# Designing a minibinder for a MarR-family regulator

The target is a DNA-binding transcriptional regulator of the MarR family, possibly one domain of it: MERWPTTRLLSTAARLVEISWNEKLKSIGLTHAGVIAMQVLAAKGAITQAALAEVARVKAQTMGTTLARLELHGHITRQRSDSDRRSHVVTLTDAGSAALAEAVKLEQDVLSPVAVDTARLREELRIVVRGLAGLPAPEPEPSEGAADAADAAQS

The starting binder is a two-helix miniprotein: KLSKEELEERFEELADKGQKRMEKKKASLISSGNEEEAEKAEQYFAIQTYYLKEFFKEIWEEQQ

Predicted structure:
Amino acid sequence: MERWPTTRLLSTAARLVEISWNEKLKSIGLTHAGVIAMQVLAAKGAITQAALAEVARVKAQTMGTTLARLELHGHITRQRSDSDRRSHVVTLTDAGSAALAEAVKLEQDVLSPVAVDTARLREELRIVVRGLAGLPAPEPEPSEGAADAADAAQS
Amino acid sequence: KLSKEELEERFEELADKGQKRMEKKKASLISSGNEEEAEKAEQYFAIQTYYLKEFFKEIWEEQQ
């Protein structure tokens, strides 16, 4: 009986999730980058376009394209900064907040037809991300990997 | 427990590895004439890196 390694399952699942969510976003005229821009605005309030690009870790040109699309659809507004006249302050509109809420709901729908306990899956995935990022557990076991290797070598 | 600086260094190391992988994929797409796909690939890695940083911030906050 052949079983995929868990790592292969994880990589495949992540790819399928991204494909599905991008298709759902496209159906409402959004991109994933646009959603992140709106999420940052919702969390931080109005900020400059440069600060937004920095937080989202996208190039200024890419952020400009993203914001132009959001502005065209009425999801944000841009105003010249009082403190730096060369930059624009970006503000999330009520329509933008509504579009963000719809995007969040669509993201939840990616896994809703899948019979999986998403709360339990979330907790297991947090463990995986923490471990692979090299972050210590609250009470790390420094011999875990070494003990396994030592046991295998002696057995 | 890691200091804030140690967490930031670990994040930057992972982000650098991801950046290098993304740059290789982007170069391949550009050489094949797929400039739009190269832009999408770069944007995708930026998104993943953003979420990874948010996760590291959550870890720092848990230590407080």

The target site includes a helical patch around His32, Ala33, Ile36 and Val40, a loop carrying Arg57 and Lys59, and a helix bearing Arg126 and Arg130 that runs into a loop at Leu135. All structures and outcomes here are computed, not measured.

Each trial alters the parent sequence, meaning the best design so far. Changed residues always belong to the binder, and the partners they touch belong to the target.

## Trial 1

Problem: Ile47 packs against target His32 and Ile36, Glu58 forms a salt bridge with Arg126, and Glu62 pairs with Arg126 and Arg130. What happens to binding with lysine in place of Ile47, glutamine in place of Glu58 and histidine in place of Glu62?

Solution: It is predicted to go down, so the parent stays. Lys47 keeps the packing and reaches target Glu18, but Gln58 and His62 hold no steady contact. The new charge pair probably cannot repay those lost at the arginines.

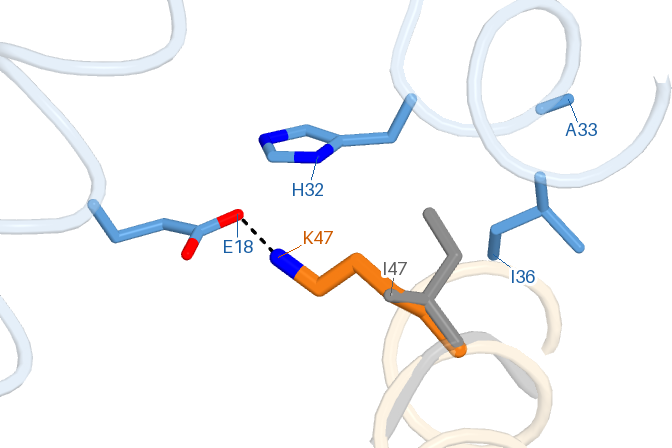
Lysine in place of binder Ile47 near target Glu18, His32 and Ile36, with the old side chain gray, the new one orange and target residues blue. Only one of the repeated predictions is pictured each time, with dashes for its possible hydrogen bonds; the text goes by what most predictions agree on, which may be fewer bonds.

## Trial 2

Problem: Glu12 and Ala15 graze target Arg57, Tyr50 rests on Ile36, Val40 and Val55, and Glu62 pairs with Arg126 and Arg130. Your budget covers only improvements. Does a variant qualify with tyrosine in place of Glu12, asparagine for Ala15, and aspartate for both Tyr50 and Glu62?

Solution: It doesn't; predicted binding falls sharply, and no reliable complex emerges. Putting a small acid against a hydrophobic patch makes Asp50 a plausible culprit, though it is not tested alone.

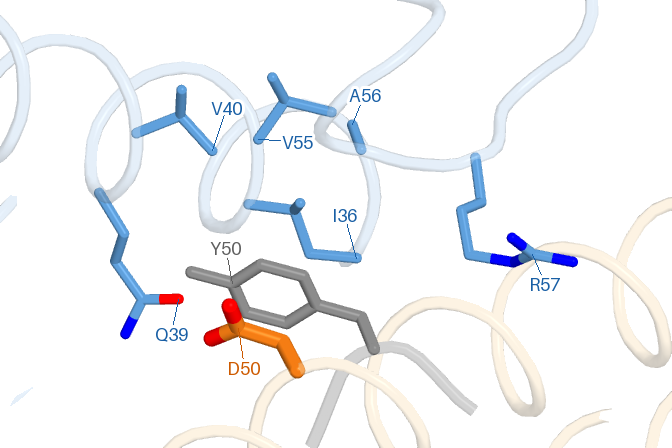
Aspartate in place of binder Tyr50, near target Ile36, Val40 and Val55.

## Trial 3

Problem: Leu14 touches target Ala133, Phe55 lies across Arg126, Val129 and Arg130, and Glu58 pairs with Arg126. Does binding improve with aspartate in place of Leu14, tyrosine for Phe55 and arginine for Glu58?

Solution: No, it is predicted to be far worse, and the binder's placement is uncertain. Arg58 may repel the target's arginines, while Asp14 may bring charge into a nonpolar contact.

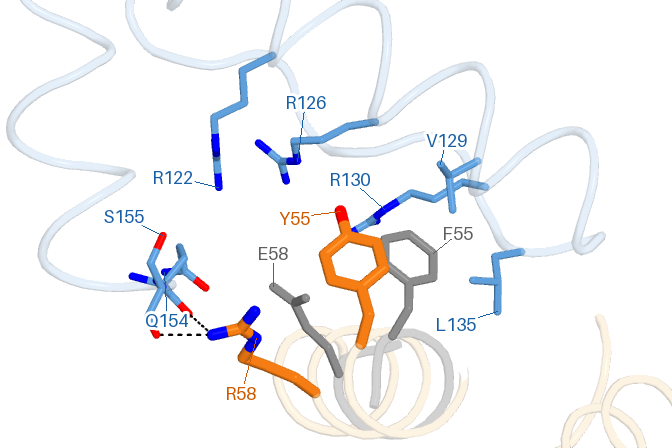
Tyrosine in place of binder Phe55 and arginine in place of Glu58, near target Arg122, Arg126, Val129 and Arg130.

## Trial 4

Problem: Lys53 sits near the like-charged target Arg57, while Phe55 and Glu58 both engage Arg126. What is the likely effect of arginine in place of Lys53, leucine for Phe55 and methionine for Glu58?

Solution: A predicted loss in binding. Arg53 leaves the like charges together, Leu55 reaches only target Val129, and Met58 finds no lasting partner. Giving up both the ring and the acid probably loosens the hold on this helix.

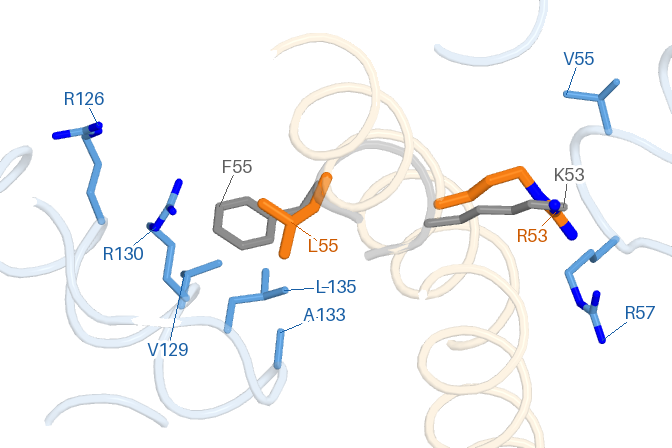
Leucine in place of binder Phe55 and arginine in place of Lys53, with target Arg57, Arg126, Val129 and Arg130.

## Trial 5

Problem: Arg10 hydrogen-bonds to the backbone of target Ala133, Phe11 touches Arg57, Gln43 touches Ala33, and Glu58 pairs with Arg126. Is the parent outperformed with isoleucine in place of both Arg10 and Gln43, tryptophan for Phe11 and methionine for Glu58?

Solution: No, they are predicted to perform alike, and the parent stays. Ile10 meets target Leu135, Ile43 meets Thr62 and Met58 leans on Arg126, while Trp11 only brushes Arg57. New packing may offset the lost polar contacts.

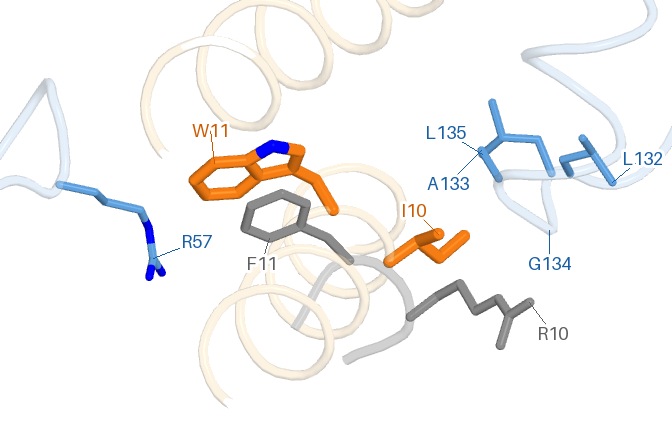
Isoleucine in place of binder Arg10 and tryptophan in place of Phe11, with target Arg57, Ala133 and Leu135.

## Trial 6

Problem: Arg10 bonds to target Ala133, Glu42 pairs with Lys59, and Leu52 has no steady partner. What happens with tyrosine in place of Arg10, alanine for Glu42 and arginine for Leu52?

Solution: Predicted binding drops steeply, leaving no trustworthy pose to inspect. Arg52 might disturb the binder's own helix packing, but the contacts cannot settle the cause.

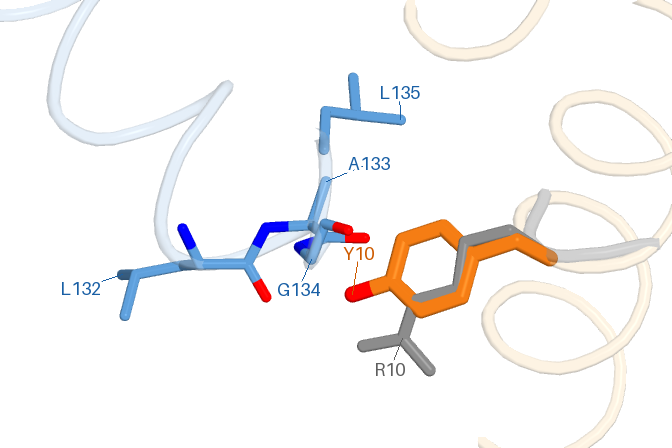
Tyrosine in place of binder Arg10, laid onto the parent's pose near target Ala133 and Leu135.

## Trial 7

Problem: Arg10 bonds to target Ala133, Glu39 grazes Thr62, and Glu58 pairs with Arg126. Tyr51 packs on His32 and Ile36 and hydrogen-bonds to His32. Does a variant earn its cost with valine in place of Arg10, methionine for Glu39, phenylalanine for Tyr51 and aspartate for Glu58?

Solution: It doesn't; computed binding goes down. Phe51, lacking the hydroxyl, shifts to target Trp21. Val10 and Met39 barely reach the target, and Asp58 loses the salt bridge, perhaps because it is too short. Any of these may contribute.

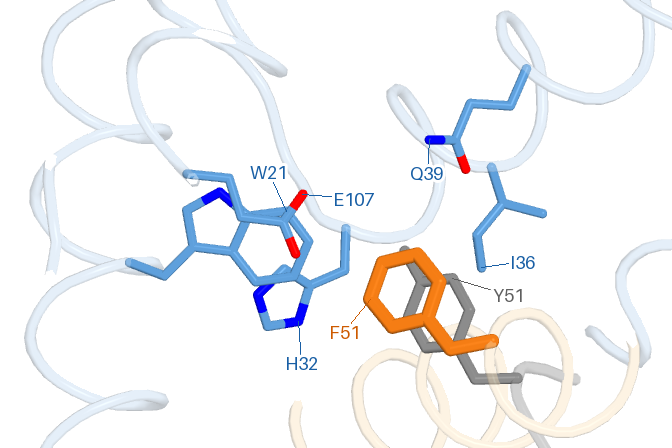
Phenylalanine in place of binder Tyr51, near target Trp21, His32 and Ile36.

## Trial 8

Problem: Glu42 forms a salt bridge with target Lys59. Does glutamine in place of Glu42 improve binding?

Solution: No, the prediction is roughly neutral, so the parent stays. Gln42 has no steady contact, which suggests that this salt bridge contributes little.

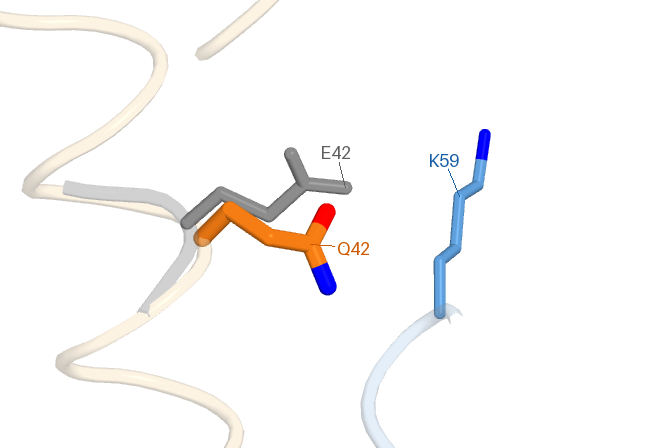
Glutamine in place of binder Glu42, beside target Lys59.

## Trial 9

Problem: Glu62 pairs with target Arg126 and Arg130. What is the likely effect of tryptophan in place of Glu62?

Solution: A loss in predicted binding. Trp62 finds no stable partner, and contacts elsewhere rearrange. Unlike the charge at binder position 42, this one appears to matter.

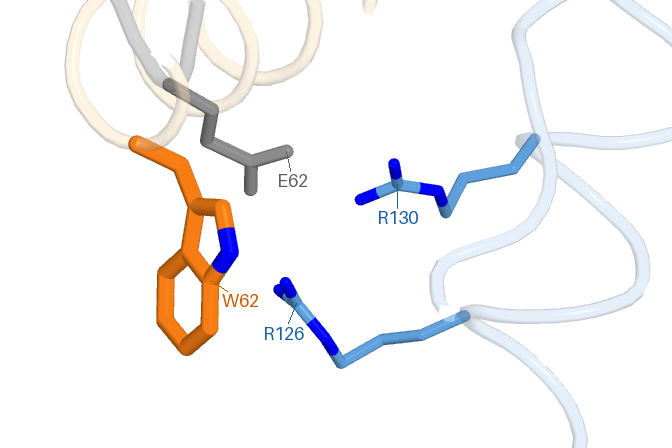
Tryptophan in place of binder Glu62, beside target Arg126 and Arg130.

## Trial 10

Problem: Ala46 barely reaches target Ala56, Arg57 and Val58. Does methionine in place of Ala46 outperform the parent?

Solution: Yes, it is predicted to bind better and becomes the parent sequence. Met46 packs against target Ala33, Ile36, Ala56 and Val58, so its long, flexible side chain probably fills a hydrophobic gap. Binder Ala15 and Asp16 also engage target Arg57, while Phe11 lets go of it.

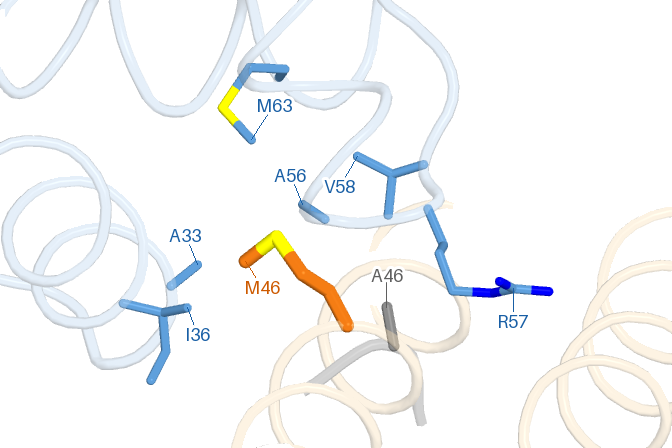
Methionine in place of binder Ala46, among target Ala33, Ile36, Ala56 and Val58.

## Trial 11

Problem: Arg10 and Phe56 now both contact target Ala133 and Leu135. Tyr50 rests on Ile36, Gln39 and Val40, and Glu58 pairs with Arg122 and Arg126. What happens with tyrosine in place of Arg10, phenylalanine for Tyr50, and leucine for both Phe56 and Glu58?

Solution: Binding is expected to go down. Tyr10 and Phe50 preserve the earlier contacts, but Leu56 loses target Ala133 and Leu58 loses the arginines. Those losses are the likelier causes.

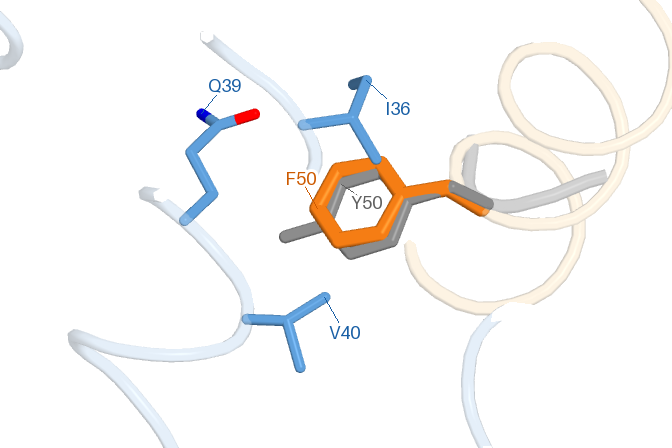
Phenylalanine in place of binder Tyr50, against target Ile36, Gln39 and Val40.

## Trial 12

Problem: Glu39 hydrogen-bonds to target Thr65, Ala41 has no steady partner, and Ile59 touches Arg130. Is it worth paying for glutamine in place of Glu39 and valine for both Ala41 and Ile59?

Solution: It isn't; predicted binding is flat, and the parent stays. Gln39 keeps the hydrogen bond and adds target Thr62, Val59 adds Leu135, and Val41 stays out of contact. These additions seem too minor to matter.

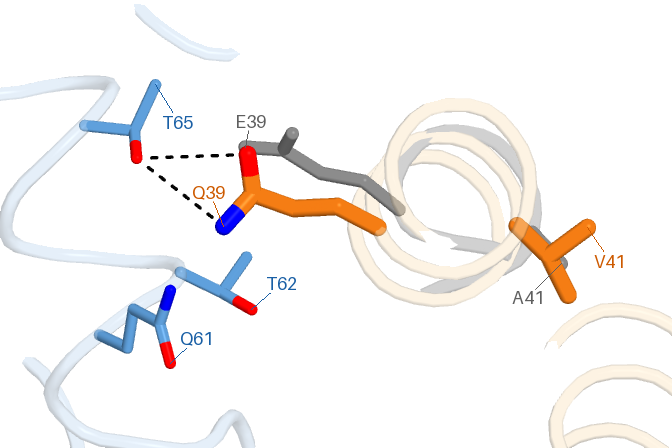
Glutamine in place of binder Glu39 and valine in place of Ala41, with target Thr62 and Thr65.

## Trial 13

Problem: Phe45 packs against target Arg57. Does lysine in place of Phe45 improve binding?

Solution: No, it makes predicted binding worse. Lys45 has no steady contact, and binder Ala15 and Asp16 lose target Arg57 too. The ring probably positions that arginine, whereas another positive charge would tend to repel it.

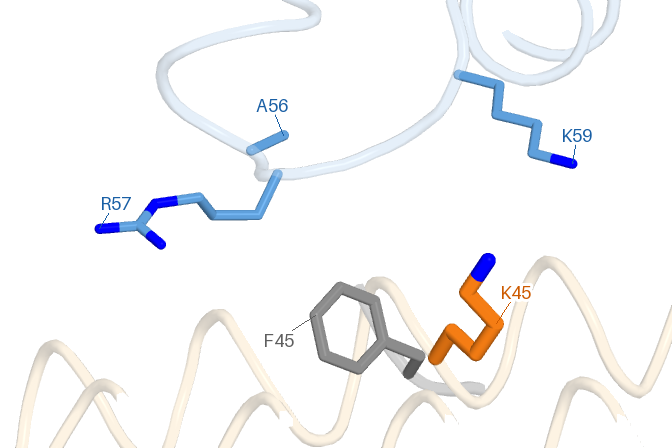
Lysine in place of binder Phe45, near target Ala56, Arg57 and Lys59.

## Trial 14

Problem: Tyr50 rests on target Ile36, Gln39 and Val40. What is the likely effect of phenylalanine in place of Tyr50 alone?

Solution: No real difference is predicted, so tyrosine stays. Phe50 makes the same contacts, suggesting that the ring does the work and that this change was not the trouble in trial 11.

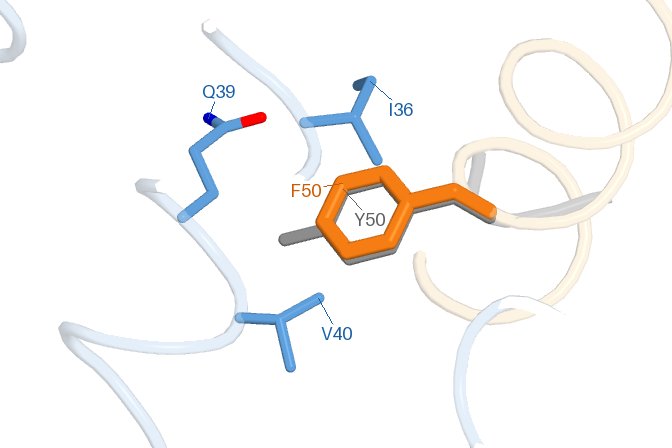
Phenylalanine in place of binder Tyr50, with target Ile36, Gln39 and Val40.

## Trial 15

Problem: Glu12 now pairs with target Arg57, Lys26 sits near the like-charged Lys59, and Glu39 bonds to Thr65. Is the parent outperformed with glutamine in place of both Glu12 and Glu39, and glutamate for Lys26?

Solution: Yes, predicted binding improves, and all three changes carry forward. Glu26 forms a salt bridge with target Lys59, Gln12 hydrogen-bonds to Arg57, and Gln39 behaves as in trial 12. Turning repulsion into attraction is the most plausible explanation, though no variant isolates it.

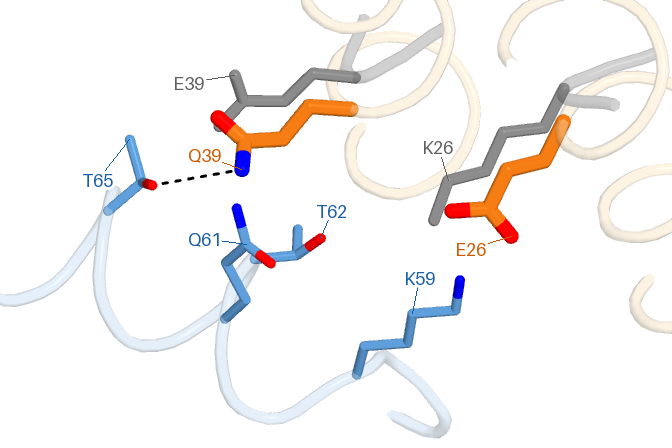
Glutamine in place of binder Glu39 and glutamate in place of Lys26, with target Lys59, Thr62 and Thr65.

## Trial 16

Problem: Glu42 now packs on target Val58 and hydrogen-bonds to Thr62 and the Lys59 backbone. Gln43 contacts Ala33 and Thr66, Tyr44 has no steady partner, and Ile59 touches Arg130 and Leu135. What happens with alanine in place of Glu42, glutamate for Gln43, arginine for Tyr44 and valine for Ile59?

Solution: Predicted binding goes up, and all four changes are kept. Arg44 forms a salt bridge with target Glu18, and Glu43 preserves the earlier contacts. Ala42 retains only packing on Thr62, and Val59 only Leu135. The new charge pair may help, but credit belongs to the set.

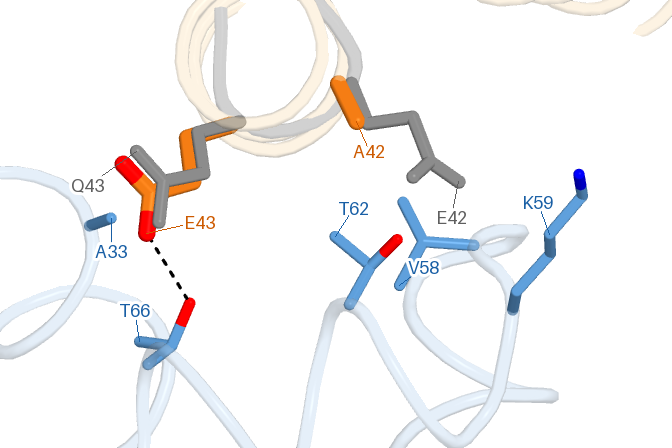
Alanine in place of binder Glu42 and glutamate in place of Gln43, near target Ala33, Lys59, Thr62 and Thr66.

## The best design

Combining trials 10, 15 and 16 gives a confidently modelled interface and far better predicted binding than at the start: KLSKEELEERFQELADKGQKRMEKKEASLISSGNEEEAQKAAERFMIQTYYLKEFFKEVWEEQQ

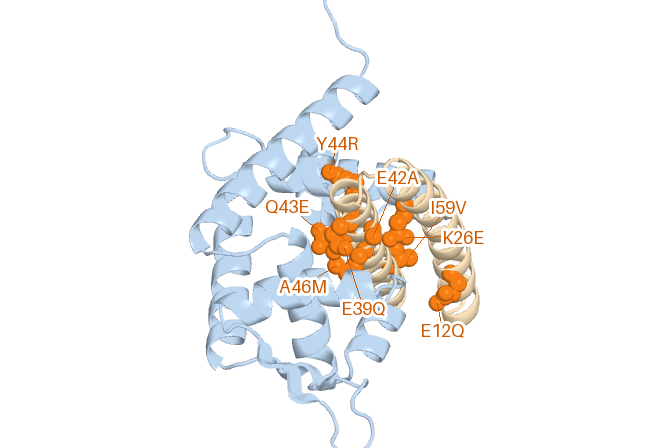
The final complex, with the target pale blue, the binder pale orange and side chains that differ from the start as orange spheres.

## What this target wants

The predictions favor hydrophobic side chains at the center. Binder Met46 reaches target Ala33 and Ala56, and Phe45 supports target Arg57. Binder position 50 accepts tyrosine or phenylalanine against target Ile36 and Val40. Binder Ile47, Tyr51, Phe55 and Phe56 also look worth keeping, although each is changed only alongside others.

Around that core, the models favor complementary charge. Binder Glu62 faces target Arg126, as does Glu58, whose loss is tolerated in only one combination. The improved designs also set binder Glu26 against target Lys59 and binder Arg44 against target Glu18. Binder position 42 does not appear to need its acid.

The predictions argue against charges in place of the core's rings, smaller side chains at binder positions 55 and 56, and removing the acids that face the target's arginine-rich helix.